# Side-chain replacements in a nanobody against a Bacillota transcriptional regulator

The target is a transcriptional regulator from Bacillota.

Target sequence: MTTTNQGFEIIQDIMKLRWIPEILMTISMGYSNYSDILNHIEGLSHTELNRKLALLTEKKAIIKESDHIRSGYILTDFGSDLEHIFKHFLDIAEKYEPLLAK

Starting nanobody binder, numbered sequentially along its chain: QVQLAETGGGLVQPGGARTLSCAASESISSFFALGWYRQAPGKPRELVAEIKNNGHEVYGDSLKGRFTISRDNAANTVNLQMNNLAPEDTALYYCNAVKETRDDNYEYWGQGTQVTVSS

Here is the predicted structure of the unmutated complex.
């Protein structure tokens, strides 16, 4: 059984990296190929995107699929769960912004 | 095989300006991203500027305003205007270009051009 600290660290080590939440959310929105992901995230360079897609693939949060026309990335069940966690963080931050801004 | 060739490097006085130019062996319109990176001795390569096919520009931290990336379709070059240069800007500057294919993306690098800022 994974201890609470160990389980938290596994997720935190992925989610704390710059651009990971943005990339997961972008793929979840349906932007699946490399150029669409890069263009949707305005401040993201291709070097960072390439590095982060490799990491997410290694961690099995995304997989690359090809159809007869284009290849693209999709979220795995794990990647989808990570994206949902991040969206919940954003919901909490937005909901409690008036209190937290004090 | 795409070839990228940087020009414009050299010795520059502090506060000076310089334009780097990168010529490509095929039309620069064929790349969905074009950019400049730099590497100082003992440091990792870092982004200086990138221009995407949709016209968006990305700059390295604290470089926006001093450095400007642009495309010159007539000359088939991607250019980096550098202003108010300081010793910390001393580095080997690399041109970079990215193509997307159906199956993957490919990036290409030039050999680099040295910019040295000294008093």
């Amino acid at each position: 059984m994974t201890t609470t600290n160990q389980g938290f660290e596994i997720i935190q080590d992925i989610m704390k990296l710059r651009w990971i939440p943005e990339i997961l959310m972008t793929i979840s929105m349906g932007y699946s190929n490399y150029s669409d992901i890069l263009n949707h995230i305005e401040g993201l360079s291709h070097t960072e995107l390439n590095r982060k897609l490799a990491l997410l693939t290694e961690k099995k949060a995304i997989i690359k699929e090809s159809d007869h026309i284009r290849s693209g990335y999709i979220l795995t069940d794990f990647g989808s769960d990570l994206e949902h966690i991040f969206k919940h963080f954003l919901d909490i931050a937005e909901k409690y912004e008036p209190l937290l801004a004090k | 095989q795409v070839q990228l060739a940087e020009t414009g490097g050299g010795l520059v006085q502090p506060g000076g300006a310089r334009t780097l130019s990168c010529a490509a062996s095929e039309s620069i319109s064929s790349f969905f991203a074009l950019g400049w990176y730099r590497q100082a001795p003992g440091k990792p390569r870092e982004l200086v500027a990138e221009i995407k096919n949709n016209g968006h520009e990305v700059y390295g931290d604290s470089l926006k305003g001093r450095f400007t990336i642009s495309r010159d379709n007539a000359a088939n070059t991607v250019n980096l205007q550098m202003n108010n240069l300081a010793p910390e800007d001393t580095a080997l500057y690399y041109c970079n270009a990215v193509k997307e294919t159906r199956d993957d993306n490919y990036e290409y690098w030039g050999q680099g051009t040295q910019v040295t800022v000294s008093s």

All structures and binding outcomes here come from computational prediction, and none has been measured.

## 1. Positions 32 and 52

The first mutant changes the binder's phenylalanine 32 to isoleucine and lysine 52 to histidine. Phe32, in CDR1, rests on the target's helical Tyr34, Ser35 and Leu38. Lys52, in CDR2, lies against Leu38 and hydrogen-bonds to the target backbone at Leu38, Ile41, Glu42 and Leu44. How is this pair predicted to alter recognition of the target?

Prediction: Recognition improves greatly, and this mutant becomes the incumbent, the best design so far. Ile32 keeps Tyr34 and Ser35, while His52 keeps Leu38 but gives up the hydrogen bonds. The binder's Asn54 gains a bond to the target's Asn39 backbone. More compact side chains may fit this helix better, though neither replacement can be credited alone.

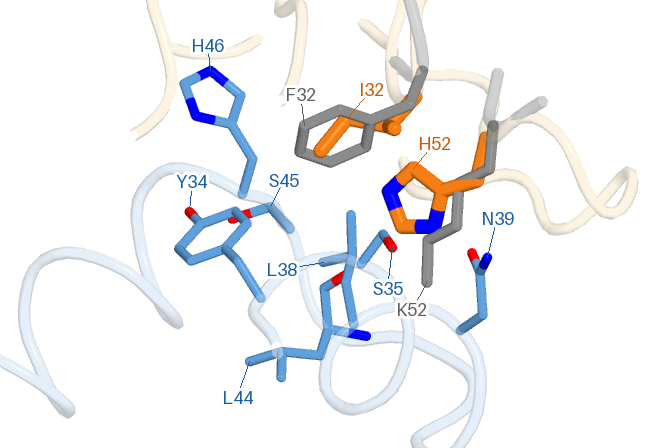
Lysine 52 to histidine and phenylalanine 32 to isoleucine, with old side chains gray, new ones orange, and target residues including Tyr34, Ser35 and Leu38 blue. The close-ups each come from a single predicted structure, whose polar contacts are dashed; the description keeps to bonds found in a majority of the models.

## 2. Position 32

The incumbent's Ile32 touches the target's Tyr34 and Ser35. What verdict would you expect on binding for isoleucine 32 to threonine?

Prediction: Unfavourable; binding goes down, and Ile32 stays. Thr32 reaches only Ser35. Threonine is branched like isoleucine but shorter and more polar, so it probably covers the aromatic Tyr34 less well.

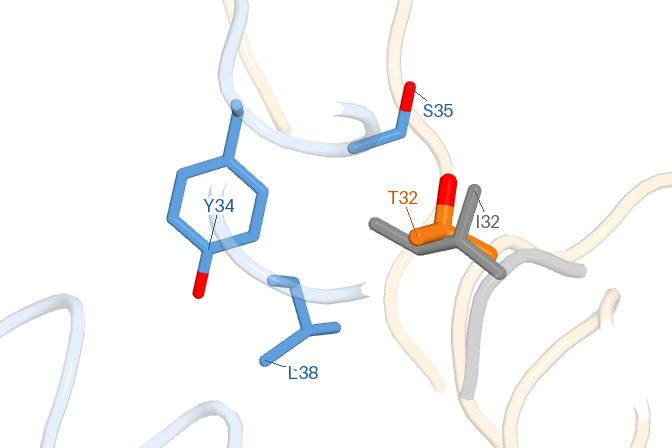
Isoleucine 32 to threonine, beside the target's Tyr34, Ser35 and Leu38.

## 3. Positions 32 and 50

This mutant combines isoleucine 32 to serine with glutamate 50 to threonine. Ile32 meets the target's Tyr34 and Ser35. Glu50, in CDR2, sits against the target's Ser45 and His46 and hydrogen-bonds to the His46 backbone. How would you characterise the predicted effect on binding?

Prediction: Unfavourable: binding suffers, and the incumbent stands. The binder adopts a different pose, in which Ser32 has no stable contact and Thr50 touches and hydrogen-bonds to the target's Asn50. Shortening both side chains may remove supports for the earlier pose.

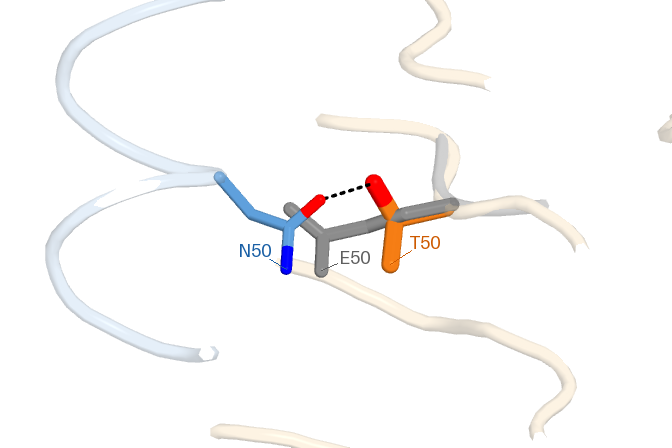
Glutamate 50 to threonine near the target's Asn50, with the old binder laid onto the new pose.

## 4. Position 52

The binder's His52 leans on the target's Leu38. True or false: histidine 52 to methionine is predicted to weaken binding?

Prediction: True, binding becomes much weaker, so His52 stays. The mutant cannot be placed on the target with confidence. Methionine might seem a natural partner for leucine, but a flexible, nonpolar chain may poorly replace a compact, polar ring.

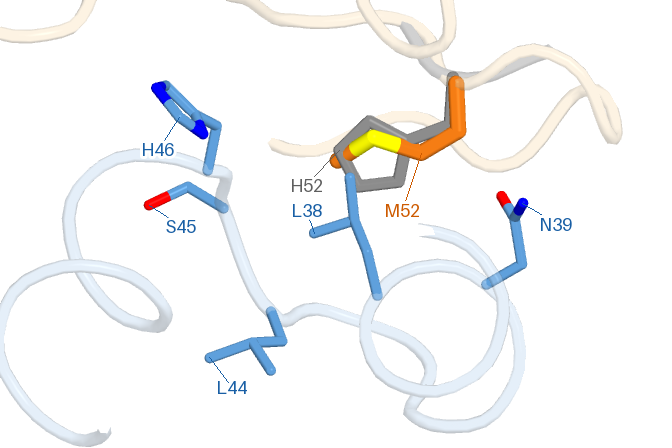
Histidine 52 to methionine, with the target's Leu38, Asn39 and Leu44 to His46.

## 5. Position 52

The next replacement is histidine 52 to tyrosine, again at the binder's contact with the target's Leu38. Is predicted binding up, down or flat?

Prediction: Far down, leaving the incumbent in place. Again no reliable pose emerges. An aromatic ring alone appears insufficient, and tyrosine may be too large for the space.

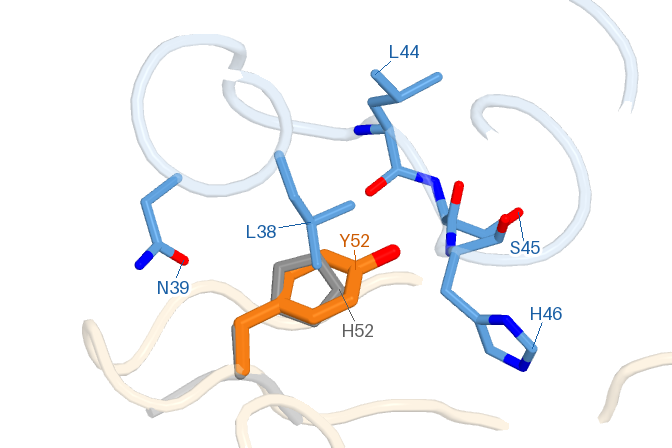
Histidine 52 to tyrosine, laid onto the earlier pose near the target's Leu38, Asn39 and Leu44 to His46.

## 6. Position 105

Asn105, in the binder's CDR3, lies against the target's Tyr34. Is asparagine 105 to leucine a predicted upgrade over the incumbent?

Prediction: Yes, it's an upgrade, and Leu105 is carried forward. It touches the same Tyr34. Leucine is close to asparagine in size but nonpolar, so it probably suits the ring better and avoids the cost of drawing an amide out of water.

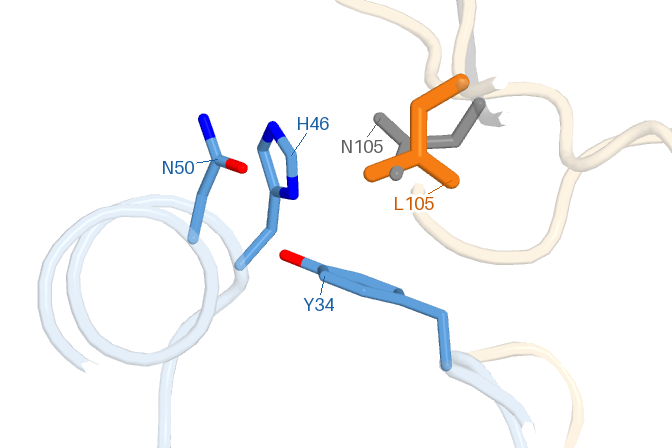
Asparagine 105 to leucine, with the target's Tyr34, His46 and Asn50.

## 7. Position 33

Ala33, in the binder's CDR1, only grazes the target's helical His46. How is alanine 33 to valine predicted to alter recognition?

Prediction: Recognition improves, and Val33 joins the incumbent. It sits properly against His46, its two extra carbons probably filling a gap. In CDR3, Arg102 gains a hydrogen bond to the target's Arg70 backbone and contact with Ser71, and Asp103 gains a hydrogen bond to Ser71.

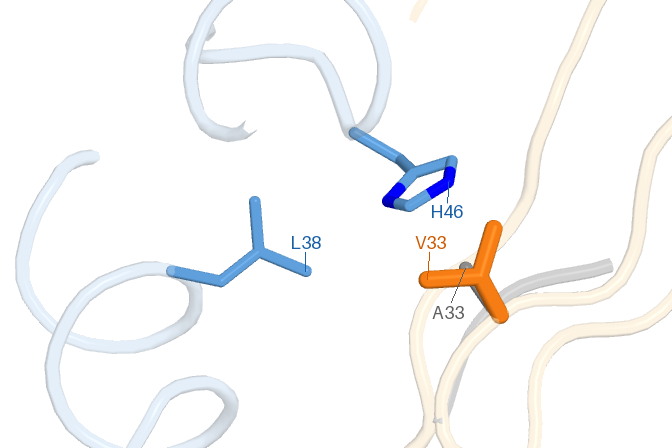
Alanine 33 to valine, beside the target's Leu38 and His46.

## 8. Position 104

In the incumbent, Asp104 of CDR3 only brushes Lys64 on a target strand. What verdict would you expect on binding for aspartate 104 to phenylalanine?

Prediction: Neutral; binding is about flat, and Asp104 is retained. Phe104 makes equally slight contact with Lys64. Tolerance of such different chemistry suggests that this side chain contributes little.

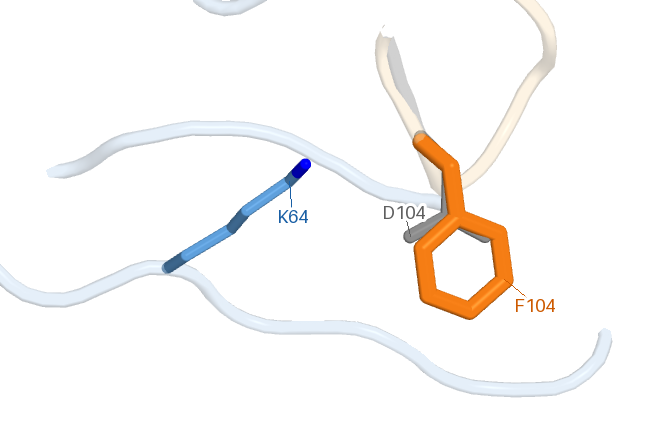
Aspartate 104 to phenylalanine, near the target's Lys64.

## 9. Position 54

Asn54, in the binder's CDR2, touches the target's helical Asn39 and hydrogen-bonds to its backbone. How would you characterise the predicted effect of asparagine 54 to phenylalanine?

Prediction: Unfavourable: binding suffers, so Asn54 stays. Phe54 still touches Asn39, but its ring cannot supply the hydrogen bond. Although the binder's His56 picks up a bond to that backbone, Arg102 and Asp103 lose some target contacts. A small amide seems better suited to this polar spot.

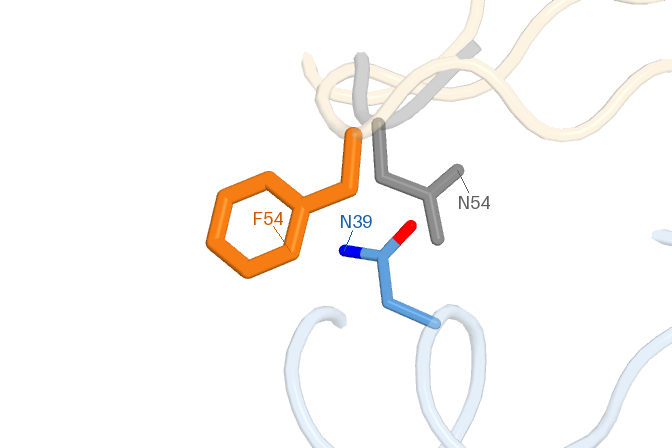
Asparagine 54 to phenylalanine, beside the target's Asn39.

## 10. Positions 104 and 107

This mutant carries aspartate 104 to glutamine and glutamate 107 to glutamine, both in CDR3. Asp104 skims the target's Lys64, while Glu107 rests on and hydrogen-bonds to the target's His46. True or false: the pair is predicted to weaken binding?

Prediction: True, binding becomes weaker, and neither replacement is kept. Gln104 has no lasting contact, Gln107 hardly meets His46, and the binder's Glu50 no longer packs against His46. Since position 104 tolerated phenylalanine, losing the Glu107 carboxylate is the likelier cause, though this mutant does not isolate it.

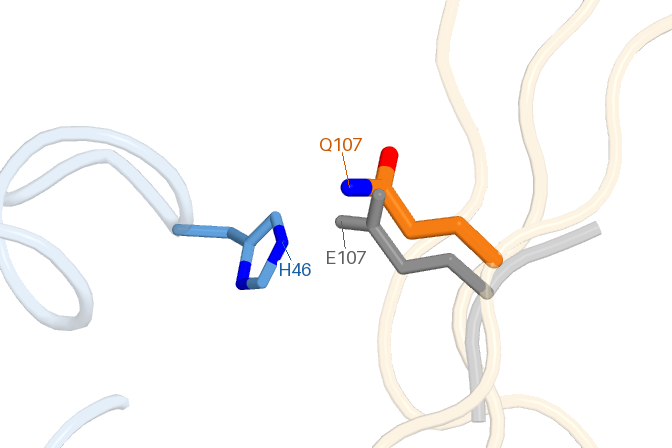
Glutamate 107 to glutamine, beside the target's His46.

## 11. Position 50

The binder's Glu50 contacts the target's Ser45 and His46, where a loop enters a helix, and hydrogen-bonds to the His46 backbone. Is predicted binding up, down or flat after glutamate 50 to tyrosine?

Prediction: Far down, and Glu50 stays. No dependable pose is found. Backbone NH groups at the start of a helix often welcome a carboxylate; tyrosine probably forfeits that pairing and may crowd the site.

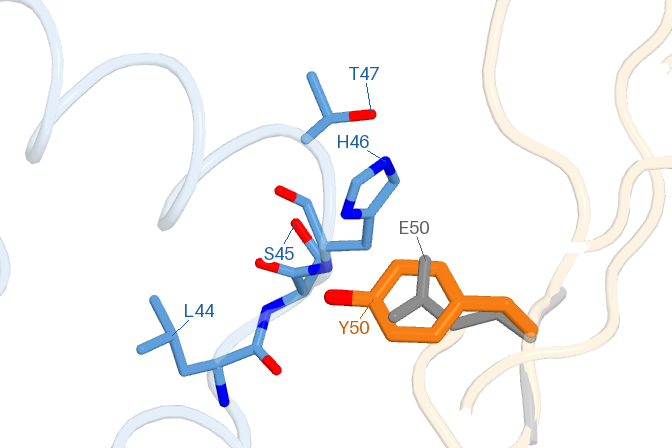
Glutamate 50 to tyrosine, laid onto the earlier pose beside the target's Leu44 to Thr47.

## 12. Positions 32 and 102

The replacements are isoleucine 32 to histidine and arginine 102 to tryptophan. Ile32 touches the target's Tyr34 and Ser35. Arg102 hydrogen-bonds to the target's loop backbone at Asp67 and Arg70, lies against Ser71, and bonds to that strand residue through its own backbone. Is this mutant a predicted upgrade?

Prediction: No, it's a downgrade, and the incumbent remains. His32 touches only Ser35. Trp102 keeps backbone bonding to Ser71 but loses the loop bonds, probably because it lacks arginine's several hydrogen-bond donors. The binder's Asp103 also loses its bonds to Lys64 and Ser66. Either replacement could be responsible.

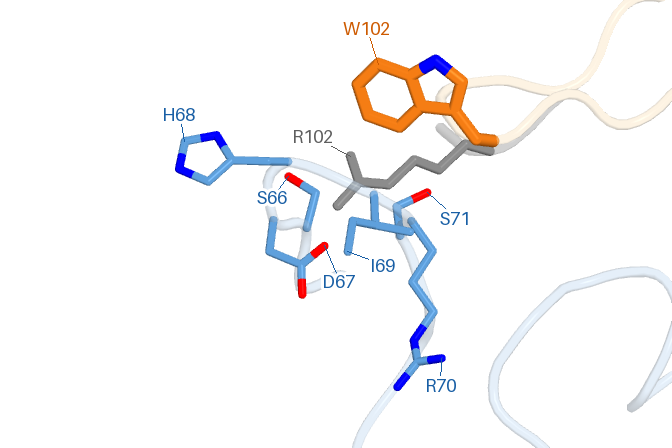
Arginine 102 to tryptophan, beside the target's Ser66 to Ser71.

## 13. Positions 32 and 102

Now the binder changes isoleucine 32 to valine and arginine 102 to glycine. Ile32 meets the target's Tyr34 and Ser35, and Arg102 holds Asp67, Arg70 and Ser71. How is recognition predicted to change?

Prediction: Recognition worsens, so both replacements are dropped. Val32, one carbon shorter, keeps only Ser35, and Gly102 makes no consistent contact. Glycine may loosen CDR3 as well as removing the side chain, but the two effects are inseparable from that of Val32 here.

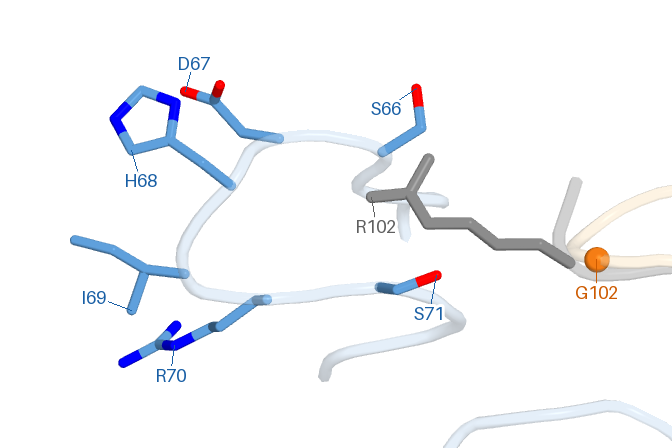
Arginine 102 to glycine, beside the target's Ser66 to Ser71.

## 14. Position 58

Val58, in the binder's CDR2, covers Gly43 and Ser45 in a target loop. What verdict would you expect on binding for valine 58 to alanine?

Prediction: Unfavourable; binding goes down, and Val58 stays. Ala58 touches only Ser45. The target's glycine has no side chain to extend, so the binder probably has to supply the bulk.

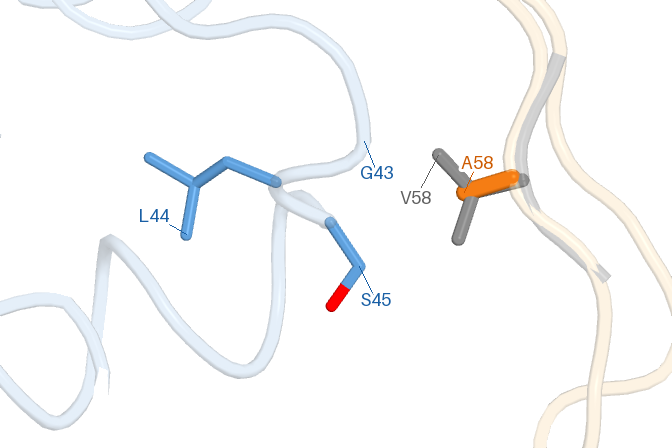
Valine 58 to alanine, beside the target's Gly43, Leu44 and Ser45.

## 15. Position 100

Glu100, in the binder's CDR3, hydrogen-bonds to the target backbone at Tyr34 and Ser35, and also touches and bonds to Ser35 itself. How would you characterise the predicted effect of glutamate 100 to valine?

Prediction: Unfavourable: binding suffers, and Glu100 is retained. Val100 merely grazes Tyr34, and the binder's Arg102 loses its bonds to Asp67 and Arg70. Glutamate probably caps the start of this helix and steadies CDR3, which a short hydrocarbon cannot do.

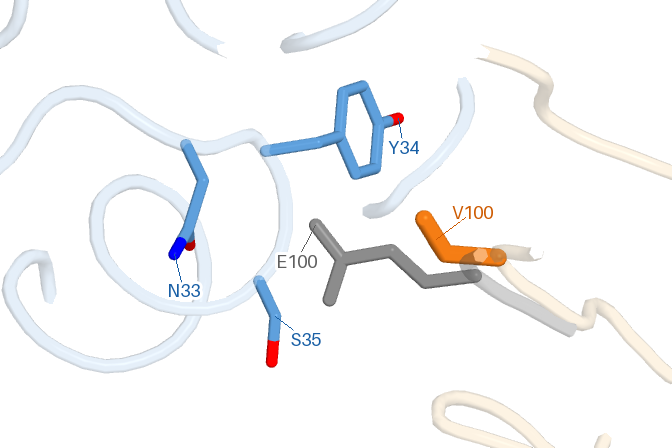
Glutamate 100 to valine, beside the target's Asn33, Tyr34 and Ser35.

## 16. Positions 32 and 52

This mutant pairs isoleucine 32 to threonine with histidine 52 to threonine. Ile32 rests on the target's Tyr34 and Ser35, and His52 on its Leu38. True or false: the pair is predicted to weaken binding?

Prediction: True, binding becomes much weaker, and the incumbent holds. Thr32 again loses Tyr34. Thr52 touches Leu38 and Asn39 and hydrogen-bonds to Asn39, while the binder's Asn54 loses its bond there. Thr32 alone gave a milder drop in an earlier incumbent, so Thr52 probably adds to the damage, perhaps by filling histidine's space poorly.

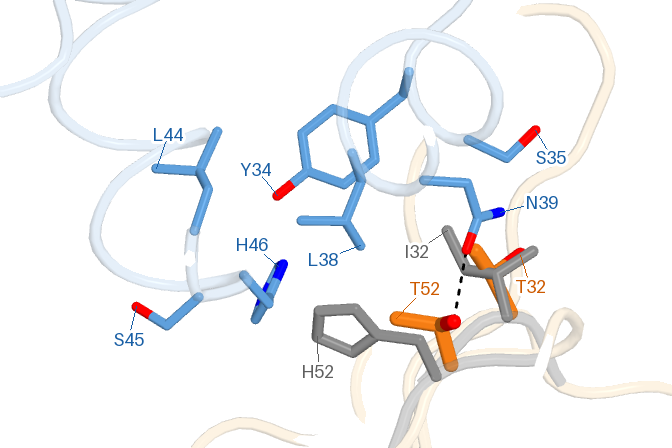
Histidine 52 to threonine and isoleucine 32 to threonine, with target residues including Tyr34, Ser35, Leu38 and Asn39.

## What this target wants from a binder

The best design is mutant 7, carrying Ile32, Val33, His52 and Leu105. Its interface is modelled with confidence, and it is predicted to bind far better than the starting nanobody.

Its sequence: QVQLAETGGGLVQPGGARTLSCAASESISSFIVLGWYRQAPGKPRELVAEIHNNGHEVYGDSLKGRFTISRDNAANTVNLQMNNLAPEDTALYYCNAVKETRDDLYEYWGQGTQVTVSS

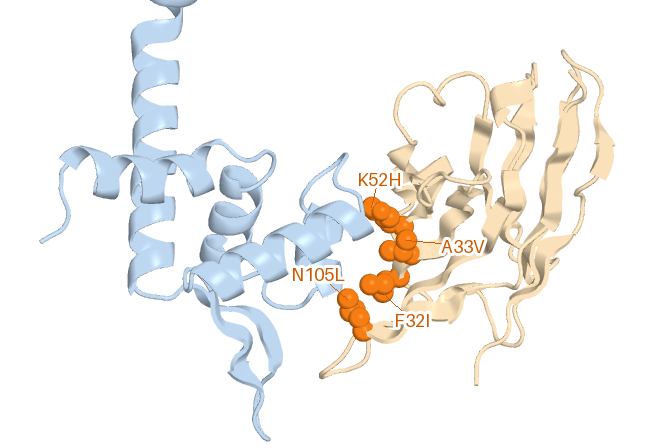
The final complex, with the target pale blue, the binder pale orange and side chains that differ from the start as orange spheres.

The predictions favor medium-sized nonpolar side chains at binder positions 32 and 105 against the target's Tyr34, at 33 against His46, and at 58 over Gly43 and Ser45. Beside the target's Leu38 they favor histidine at 52, where methionine and tyrosine each fare far worse.

They also favor polar partners for the target's backbone: Glu50 for His46, Glu100 for Tyr34 and Ser35, and Asn54 for Asn39. The binder's Arg102 at the Asp67 to Ser71 stretch and Glu107 at His46 look worth keeping, though each was changed only alongside another residue. Position 104 appears permissive.

The changes to avoid, on these predictions, are shrinking positions 32 or 58, putting large rings at 50, 52 or 54, and trading backbone-binding polar groups at 50, 54 or 100 for hydrophobic bulk.